# Side-chain replacements in a nanobody against TusA

The target is the sulfurtransferase TusA, a small sulfur-carrier protein, here from the Terrabacteria group.

Target sequence: MNTLDARGLSCPEPVVMLRKAMASQEPAYQIVVDNPTSRENVTRYAEHQGYQVACVEHGGEYTLSITK

Starting nanobody sequence: EVQLQASGGGFVQPGGSLRLSCAASGYTGSLRVMGWFRQAPGKEREFVSAITLRGRPITYYADSVKGRFTISRDNSKNTVYLQMNSLRAEDTATYYCAPSESRILTEDESYYNYWGQGTQVTVSS

Modelled complex:
Amino acid sequence: MNTLDARGLSCPEPVVMLRKAMASQEPAYQIVVDNPTSRENVTRYAEHQGYQVACVEHGGEYTLSITK
Amino acid sequence: EVQLQASGGGFVQPGGSLRLSCAASGYTGSLRVMGWFRQAPGKEREFVSAITLRGRPITYYADSVKGRFTISRDNSKNTVYLQMNSLRAEDTATYYCAPSESRILTEDESYYNYWGQGTQVTVSS
């Protein structure tokens, strides 16, 4: 699974990155962000698109697993 | 109030296996993640593993147990399991389960809201 890397990006770029990748209509995506705001914005967007989101936190970085 | 019952501990030789169970009861509807932590005598409590309780199961493991421990769940029983294989003396500890209302799987204990009694695991020849 390819992991999108949105660390160092600020609103709205992490959501934009995910939206672009989701054009593929894949059942699963993974994206890494480095702040709570990006974590929440990406989560909200993915859930609005009908996906479930799980988050692993380590060292202040958040890896979001986005699945149908 | 949430009640946690951790069980399945015991004595085992190095290389052996145990399966721990964590049963949750009471007010469980807000719980999103279950974590396992352990504390050996003279050491700080450390993260072992966590699993999401809703949706597709997603798991997270501490590096020290990855490949040897497997976390799983049975939502019909409100129970999470920790299968511990290839046990070593350094796995000796009291094991605690603790749920989180956050969807974040993290080693940070402050995310975990309720703590029950632990179950003792002793690995000795």

The site on TusA comprises strand residues Gln52 through His58, Ser65 and Thr67, together with helix residues Arg39, Thr43 and Glu47. Numbering runs sequentially along each chain and follows no antibody scheme. All structures here are computed, so every effect on binding is a prediction rather than a measurement.

## Isoleucine 58 to valine

The binder's Ile58, in the CDR2 loop, rests against target Ala54. Should replacing it with valine be avoided?

Result: No, it boosts predicted binding and is carried forward. Val58 still meets target Ala54, which suggests that a shorter hydrophobic side chain is enough for this small partner, though the contacts do not explain the gain.

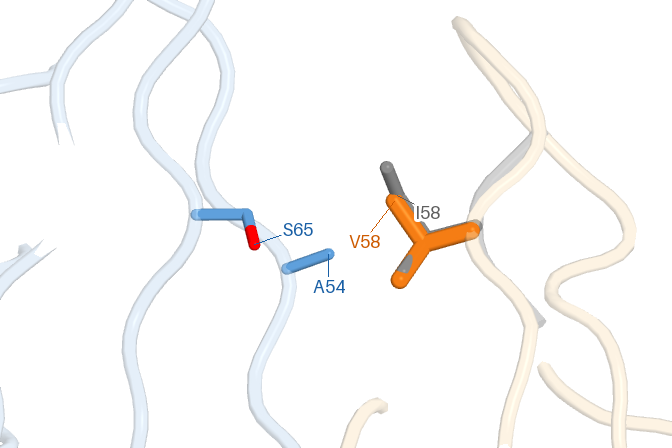
Isoleucine 58 to valine, with the old side chain in gray, the new one in orange, and target Ala54 and Ser65 in blue. Each close-up shows one of several predicted models, with close polar atoms joined by dashes; the text counts only contacts that most of the models share.

## Leucine 105 to tyrosine

In CDR3, the binder's Leu105 lies against target Val56 and forms backbone-to-backbone hydrogen bonds with target Cys55 and Glu57. Is the tyrosine variant predicted to bind better than the best design so far?

Result: No, it is predicted to be far worse. No reliable bound arrangement emerges. The bulky ring may not fit where the two backbones come together.

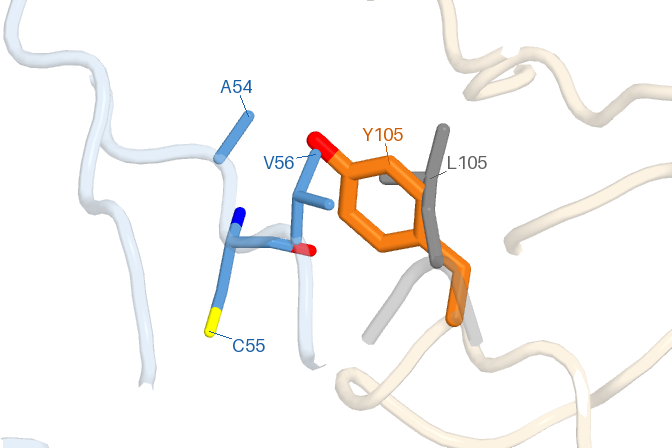
Leucine 105 to tyrosine, with the variant laid onto the earlier design's pose beside target Ala54, Cys55 and Val56.

## Leucine 105 to phenylalanine

Phenylalanine offers a ring without a hydroxyl in place of the binder's Leu105, next to target Val56. Is that bad news for binding?

Result: Yes, predicted binding suffers greatly. Again the complex cannot be modelled with confidence, so ring size or shape is a likelier problem than the hydroxyl.

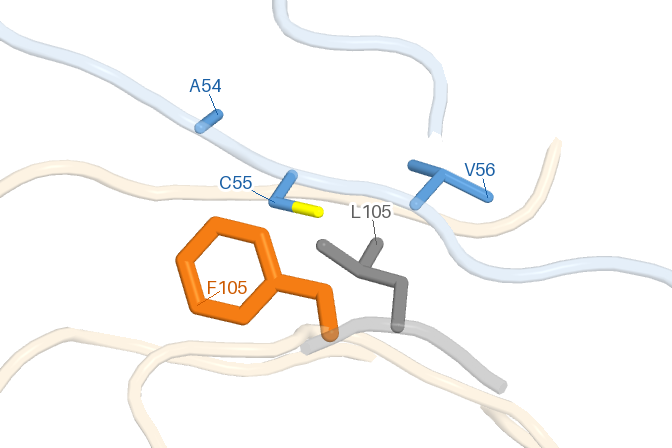
Leucine 105 to phenylalanine, with target Ala54, Cys55 and Val56.

## Methionine 34 to valine

The binder's Met34, in CDR1, makes no lasting contact with TusA. Should valine be avoided here?

Result: Not necessarily; the predicted effect is about neutral. Val34 does not engage the target either, and the best design so far keeps methionine.

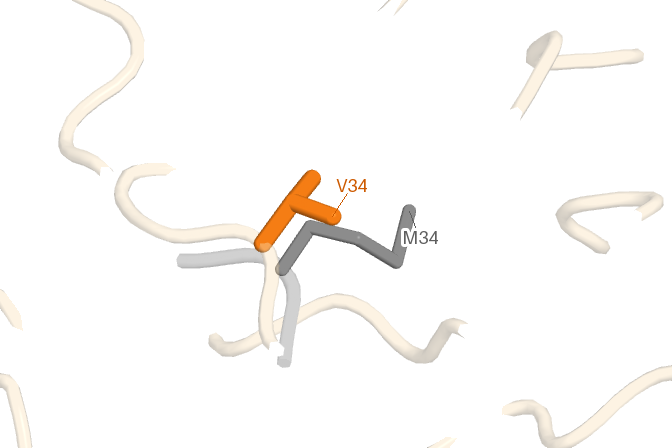
Methionine 34 to valine, with no target residue close enough to draw.

## Glycine 55 to alanine

The binder's Gly55, in CDR2, only grazes target Gln52. Is the alanine variant predicted to be the better binder?

Result: No, it is predicted to be worse. Ala55 finds no steady partner, and its neighbor Arg56 loses a backbone hydrogen bond to target Gln52 and its packing against target Thr67. Binder Thr106 gains packing against target Glu57, apparently too little to compensate.

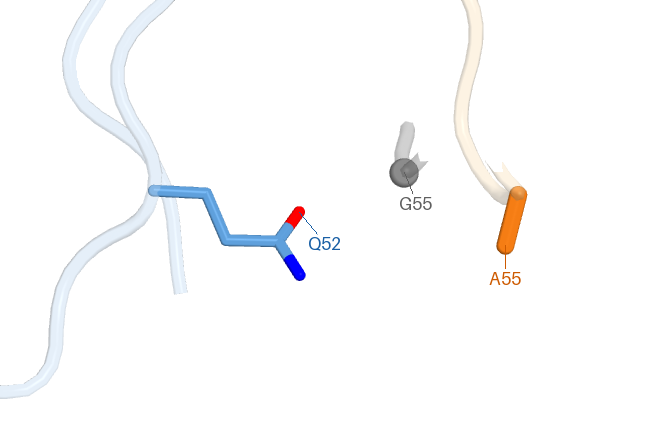
Glycine 55 to alanine, with target Gln52.

## Glycine 55 to arginine

Arginine puts a long, charged side chain in place of the binder's Gly55, which skims target Gln52. Does that spell trouble for binding?

Result: Yes, modelled binding weakens. Despite its reach, Arg55 holds on to nothing in TusA, and binder Arg56 loses the same contacts with target Gln52 and Thr67.

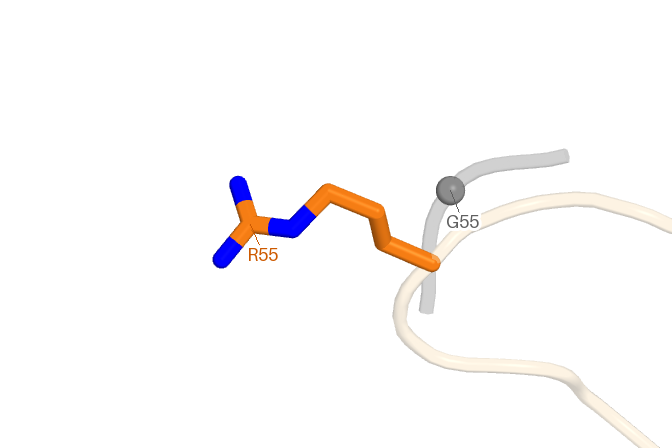
Glycine 55 to arginine, with the old binder laid onto the new pose and no target residue near enough to draw.

## Glycine 55 to proline

Proline constrains the backbone, whereas the binder's Gly55, at the fringe of target Gln52, leaves it flexible. Should this replacement be avoided?

Result: Yes, predicted binding drops. Pro55 has no stable target contact, and binder Arg56 suffers the same losses, although binder Glu107 gains a hydrogen bond to target His58. Since such different replacements share this cost, glycine probably permits a loop shape that positions Arg56.

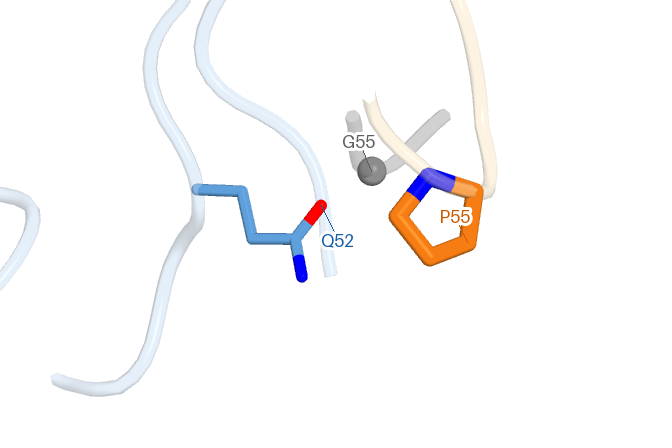
Glycine 55 to proline, with target Gln52.

## Arginine 103 to asparagine

The binder's Arg103, in CDR3, forms a salt bridge with Glu47 on a target helix. Is the asparagine variant expected to bind better?

Result: Yes, it is predicted to be better, and it becomes the best design so far. In place of the salt bridge, Asn103 hydrogen-bonds to the backbone of target Val53, rests against Ala54 and pairs its own backbone with that of Cys55. Binder Arg56 loses its backbone bond to target Gln52, and binder Ile104 loses contact with target Cys55 and Glu57. Closer pairing with the target strand seems to outweigh these losses.

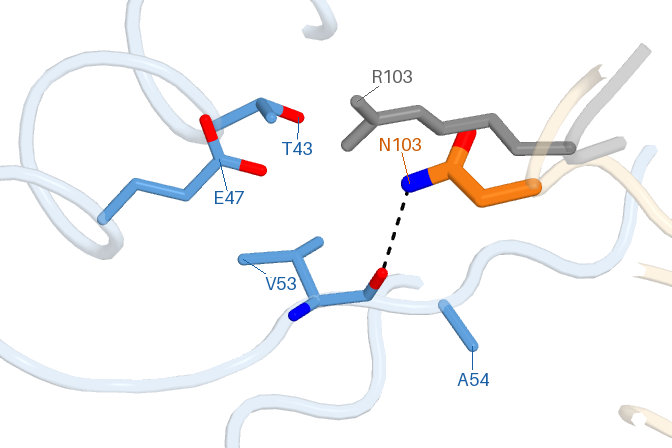
Arginine 103 to asparagine, with target Thr43, Glu47, Val53 and Ala54.

## Isoleucine 104 to phenylalanine

The binder's Ile104, in CDR3, now leans on target Arg39. Is phenylalanine here bad news for binding?

Result: Yes, predicted binding falls sharply. Phe104 keeps target Arg39 and reaches Cys55, and binder Val58 picks up target Ser65. However, binder Leu105 and Thr106 both lose their hydrogen bonds to target Glu57, suggesting that the ring levers this part of the loop off the strand.

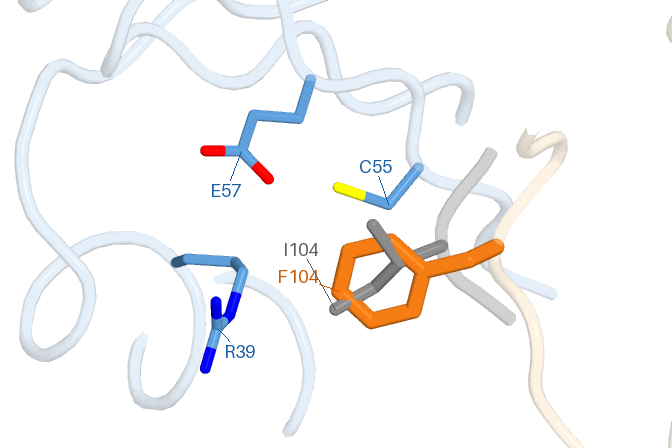
Isoleucine 104 to phenylalanine, with target Arg39, Cys55 and Glu57.

## Glutamate 107 to aspartate

The binder's Glu107, in CDR3, brushes target His58. Should shortening it to aspartate be avoided?

Result: Yes, computed binding declines. Asp107 places its negative charge close to target Glu57, and repulsion between the two is the likely cost.

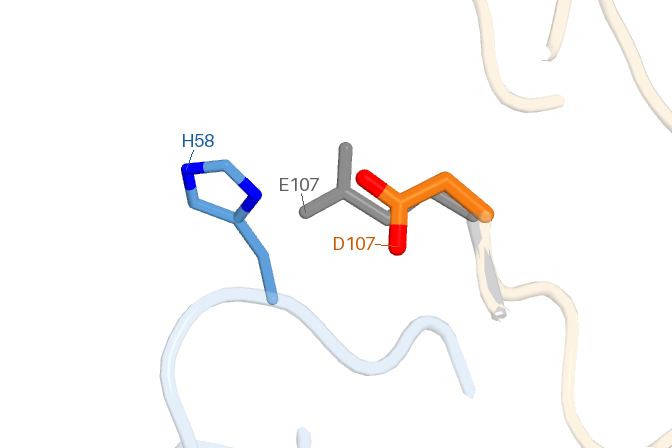
Glutamate 107 to aspartate, with target His58.

## Isoleucine 104 to tryptophan

Tryptophan puts a double ring where the binder's Ile104 meets target Arg39. Is this variant predicted to be the better binder?

Result: No, it is predicted to be far worse. Its placement on TusA is too uncertain for contacts to be read. Taken with phenylalanine, this suggests that the position has little room for aromatic bulk.

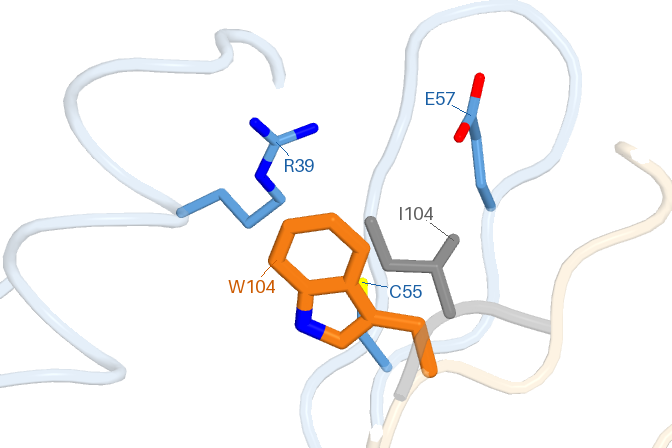
Isoleucine 104 to tryptophan, with target Arg39, Cys55 and Glu57.

## Leucine 105 to isoleucine

Isoleucine matches the size of the binder's Leu105, which touches target Val56, but branches nearer the backbone. Does the replacement hurt binding?

Result: Yes, predicted binding suffers. Ile105 retains the backbone bonds to target Cys55 and Glu57 and the contact with Val56, while binder Ile104 regains target Cys55. The contacts do not explain the loss; leucine's shape may simply fit better.

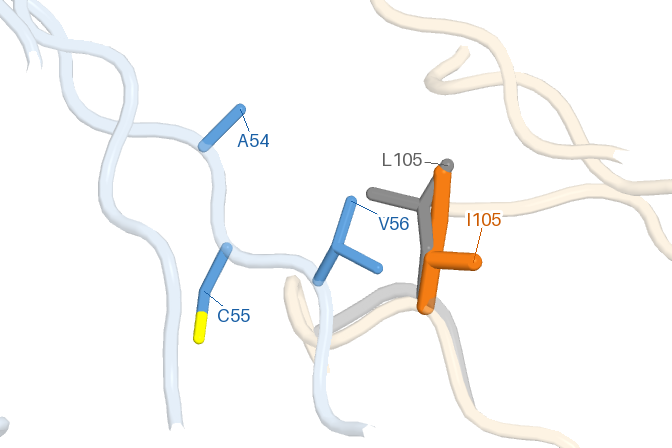
Leucine 105 to isoleucine, with target Ala54, Cys55 and Val56.

## Proline 57 to alanine

The binder's Pro57, in CDR2, has no consistent partner on TusA. Should alanine be avoided here?

Result: Not necessarily; predicted binding is about the same. Ala57 has no such partner either, and the rigid ring appears dispensable. Proline stays in the best design so far.

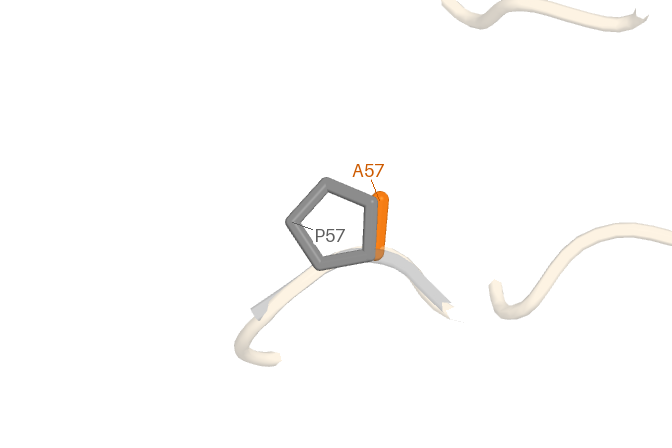
Proline 57 to alanine, with no target residue close enough to show.

## Leucine 105 to serine

Serine is small and polar, unlike the binder's Leu105 that sits against target Val56. Is the serine variant expected to bind better?

Result: No, it is predicted to be far worse. Ser105 keeps the backbone bonds and still touches target Val56, and binder Ile104 gains contact with target Cys55. The contacts alone miss the loss, but serine probably buries much less hydrophobic surface than leucine.

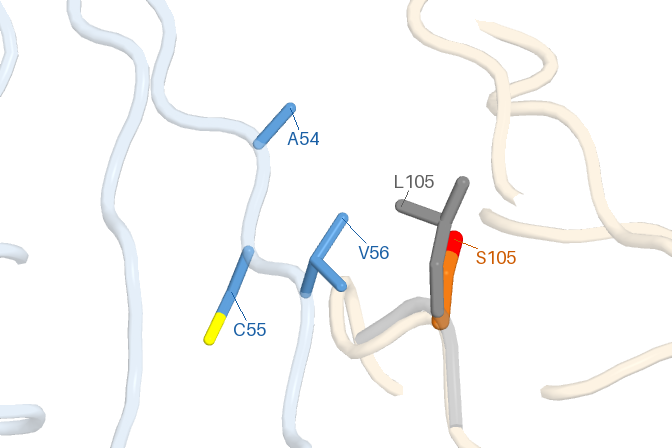
Leucine 105 to serine, with target Ala54, Cys55 and Val56.

## Threonine 52 to serine

The binder's Thr52, in CDR2, makes only glancing contact with target Ala54. Is trimming it to serine bad news for binding?

Result: No, it is good news: predicted binding rises, and the replacement is carried forward. Ser52 touches target Ala54 just as lightly, so the contacts give no explanation. Dropping a methyl group while keeping the hydroxyl may ease local crowding.

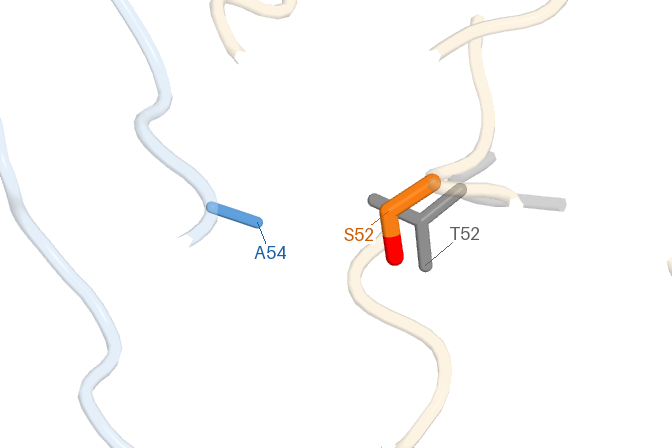
Threonine 52 to serine, with target Ala54.

## Threonine 106 to tyrosine

The binder's Thr106, in CDR3, hydrogen-bonds to target Glu57. Should replacing it with tyrosine be avoided?

Result: Yes, predicted binding drops steeply. Tyr106 makes no lasting target contact, and binder Leu105 loses its backbone bond to target Glu57. In CDR2, Arg54 gains packing against target Gln52 and Arg56 a backbone hydrogen bond to target Thr67, without making up the difference. Tyrosine likely holds its hydroxyl too far out to stand in for threonine's.

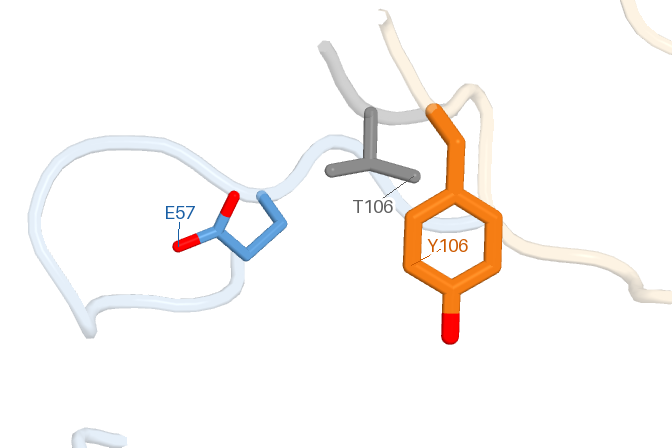
Threonine 106 to tyrosine, with target Glu57.

## Leucine 105 to histidine

Histidine brings a compact, polar ring to the spot where the binder's Leu105 contacts target Val56. Is this variant predicted to be the better binder?

Result: No, it is predicted to be far worse. As with the other rings here, no trustworthy model of the complex results. A flat, polar group is probably a poor match for the target's valine.

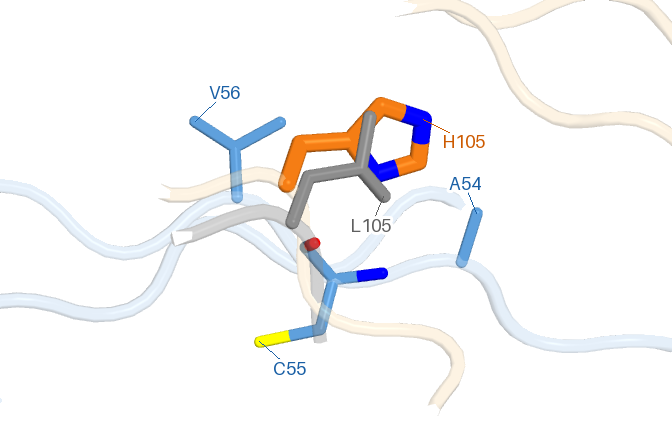
Leucine 105 to histidine, with target Ala54, Cys55 and Val56.

## Threonine 106 to asparagine

Asparagine offers an amide in place of the binder's Thr106, which hydrogen-bonds to target Glu57. Is that bad news for binding?

Result: Yes, modelled binding weakens. Asn106 lies against target Glu57 without the hydrogen bond, and binder Asn103 loses the packing against target Val53 that it has in the best design so far. Polarity alone seems insufficient without threonine's geometry.

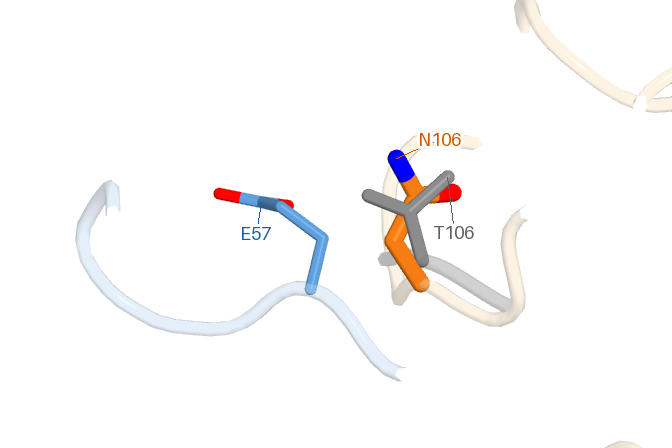
Threonine 106 to asparagine, with target Glu57.

## The best design overall

The best design combines isoleucine 58 to valine, arginine 103 to asparagine and threonine 52 to serine. It is predicted to bind far better than the starting nanobody, and its interface is modelled with confidence.

Final sequence: EVQLQASGGGFVQPGGSLRLSCAASGYTGSLRVMGWFRQAPGKEREFVSAISLRGRPVTYYADSVKGRFTISRDNSKNTVYLQMNSLRAEDTATYYCAPSESNILTEDESYYNYWGQGTQVTVSS

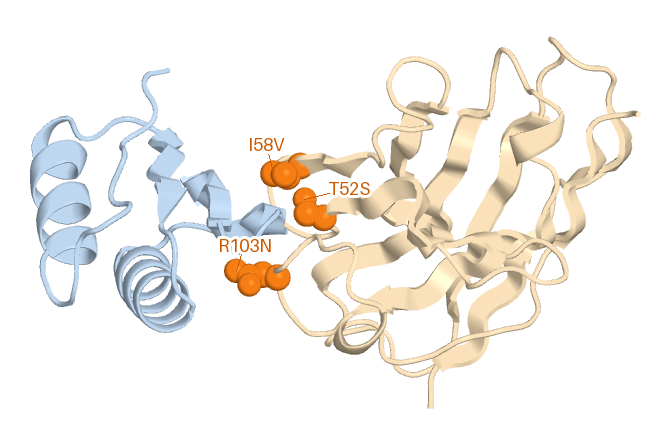
The whole final complex, with the target in pale blue, the binder in pale orange, and side chains that differ from the start as orange spheres.

## What does TusA want from a binder?

The predictions favor a CDR3 that pairs its backbone with the target strand at Cys55 and Glu57. At binder position 103, a short amide that bonds to the backbone of target Val53 does better than a salt-bridging arginine. Position 104 favors isoleucine over aromatic rings against target Arg39. Position 105 favors leucine against target Val56 over every alternative tried, even isoleucine, and position 106 favors threonine for its hydrogen bond to target Glu57.

In CDR2, the predictions favor small side chains, Ser52 and Val58, near target Ala54, and a glycine at position 55 beside Arg56, which rests on target Thr67. The binder's framework Tyr60 meets target Val56 and hydrogen-bonds to His58, while its CDR1 Arg32 forms a salt bridge with target Glu47 in the final model; no trial tests either residue.

The predictions argue against rings at binder positions 104 to 106, replacing binder Gly55, and bringing a negative charge close to target Glu57. Added contacts elsewhere do not rescue predicted binding in any trial that loses a hydrogen bond to that glutamate.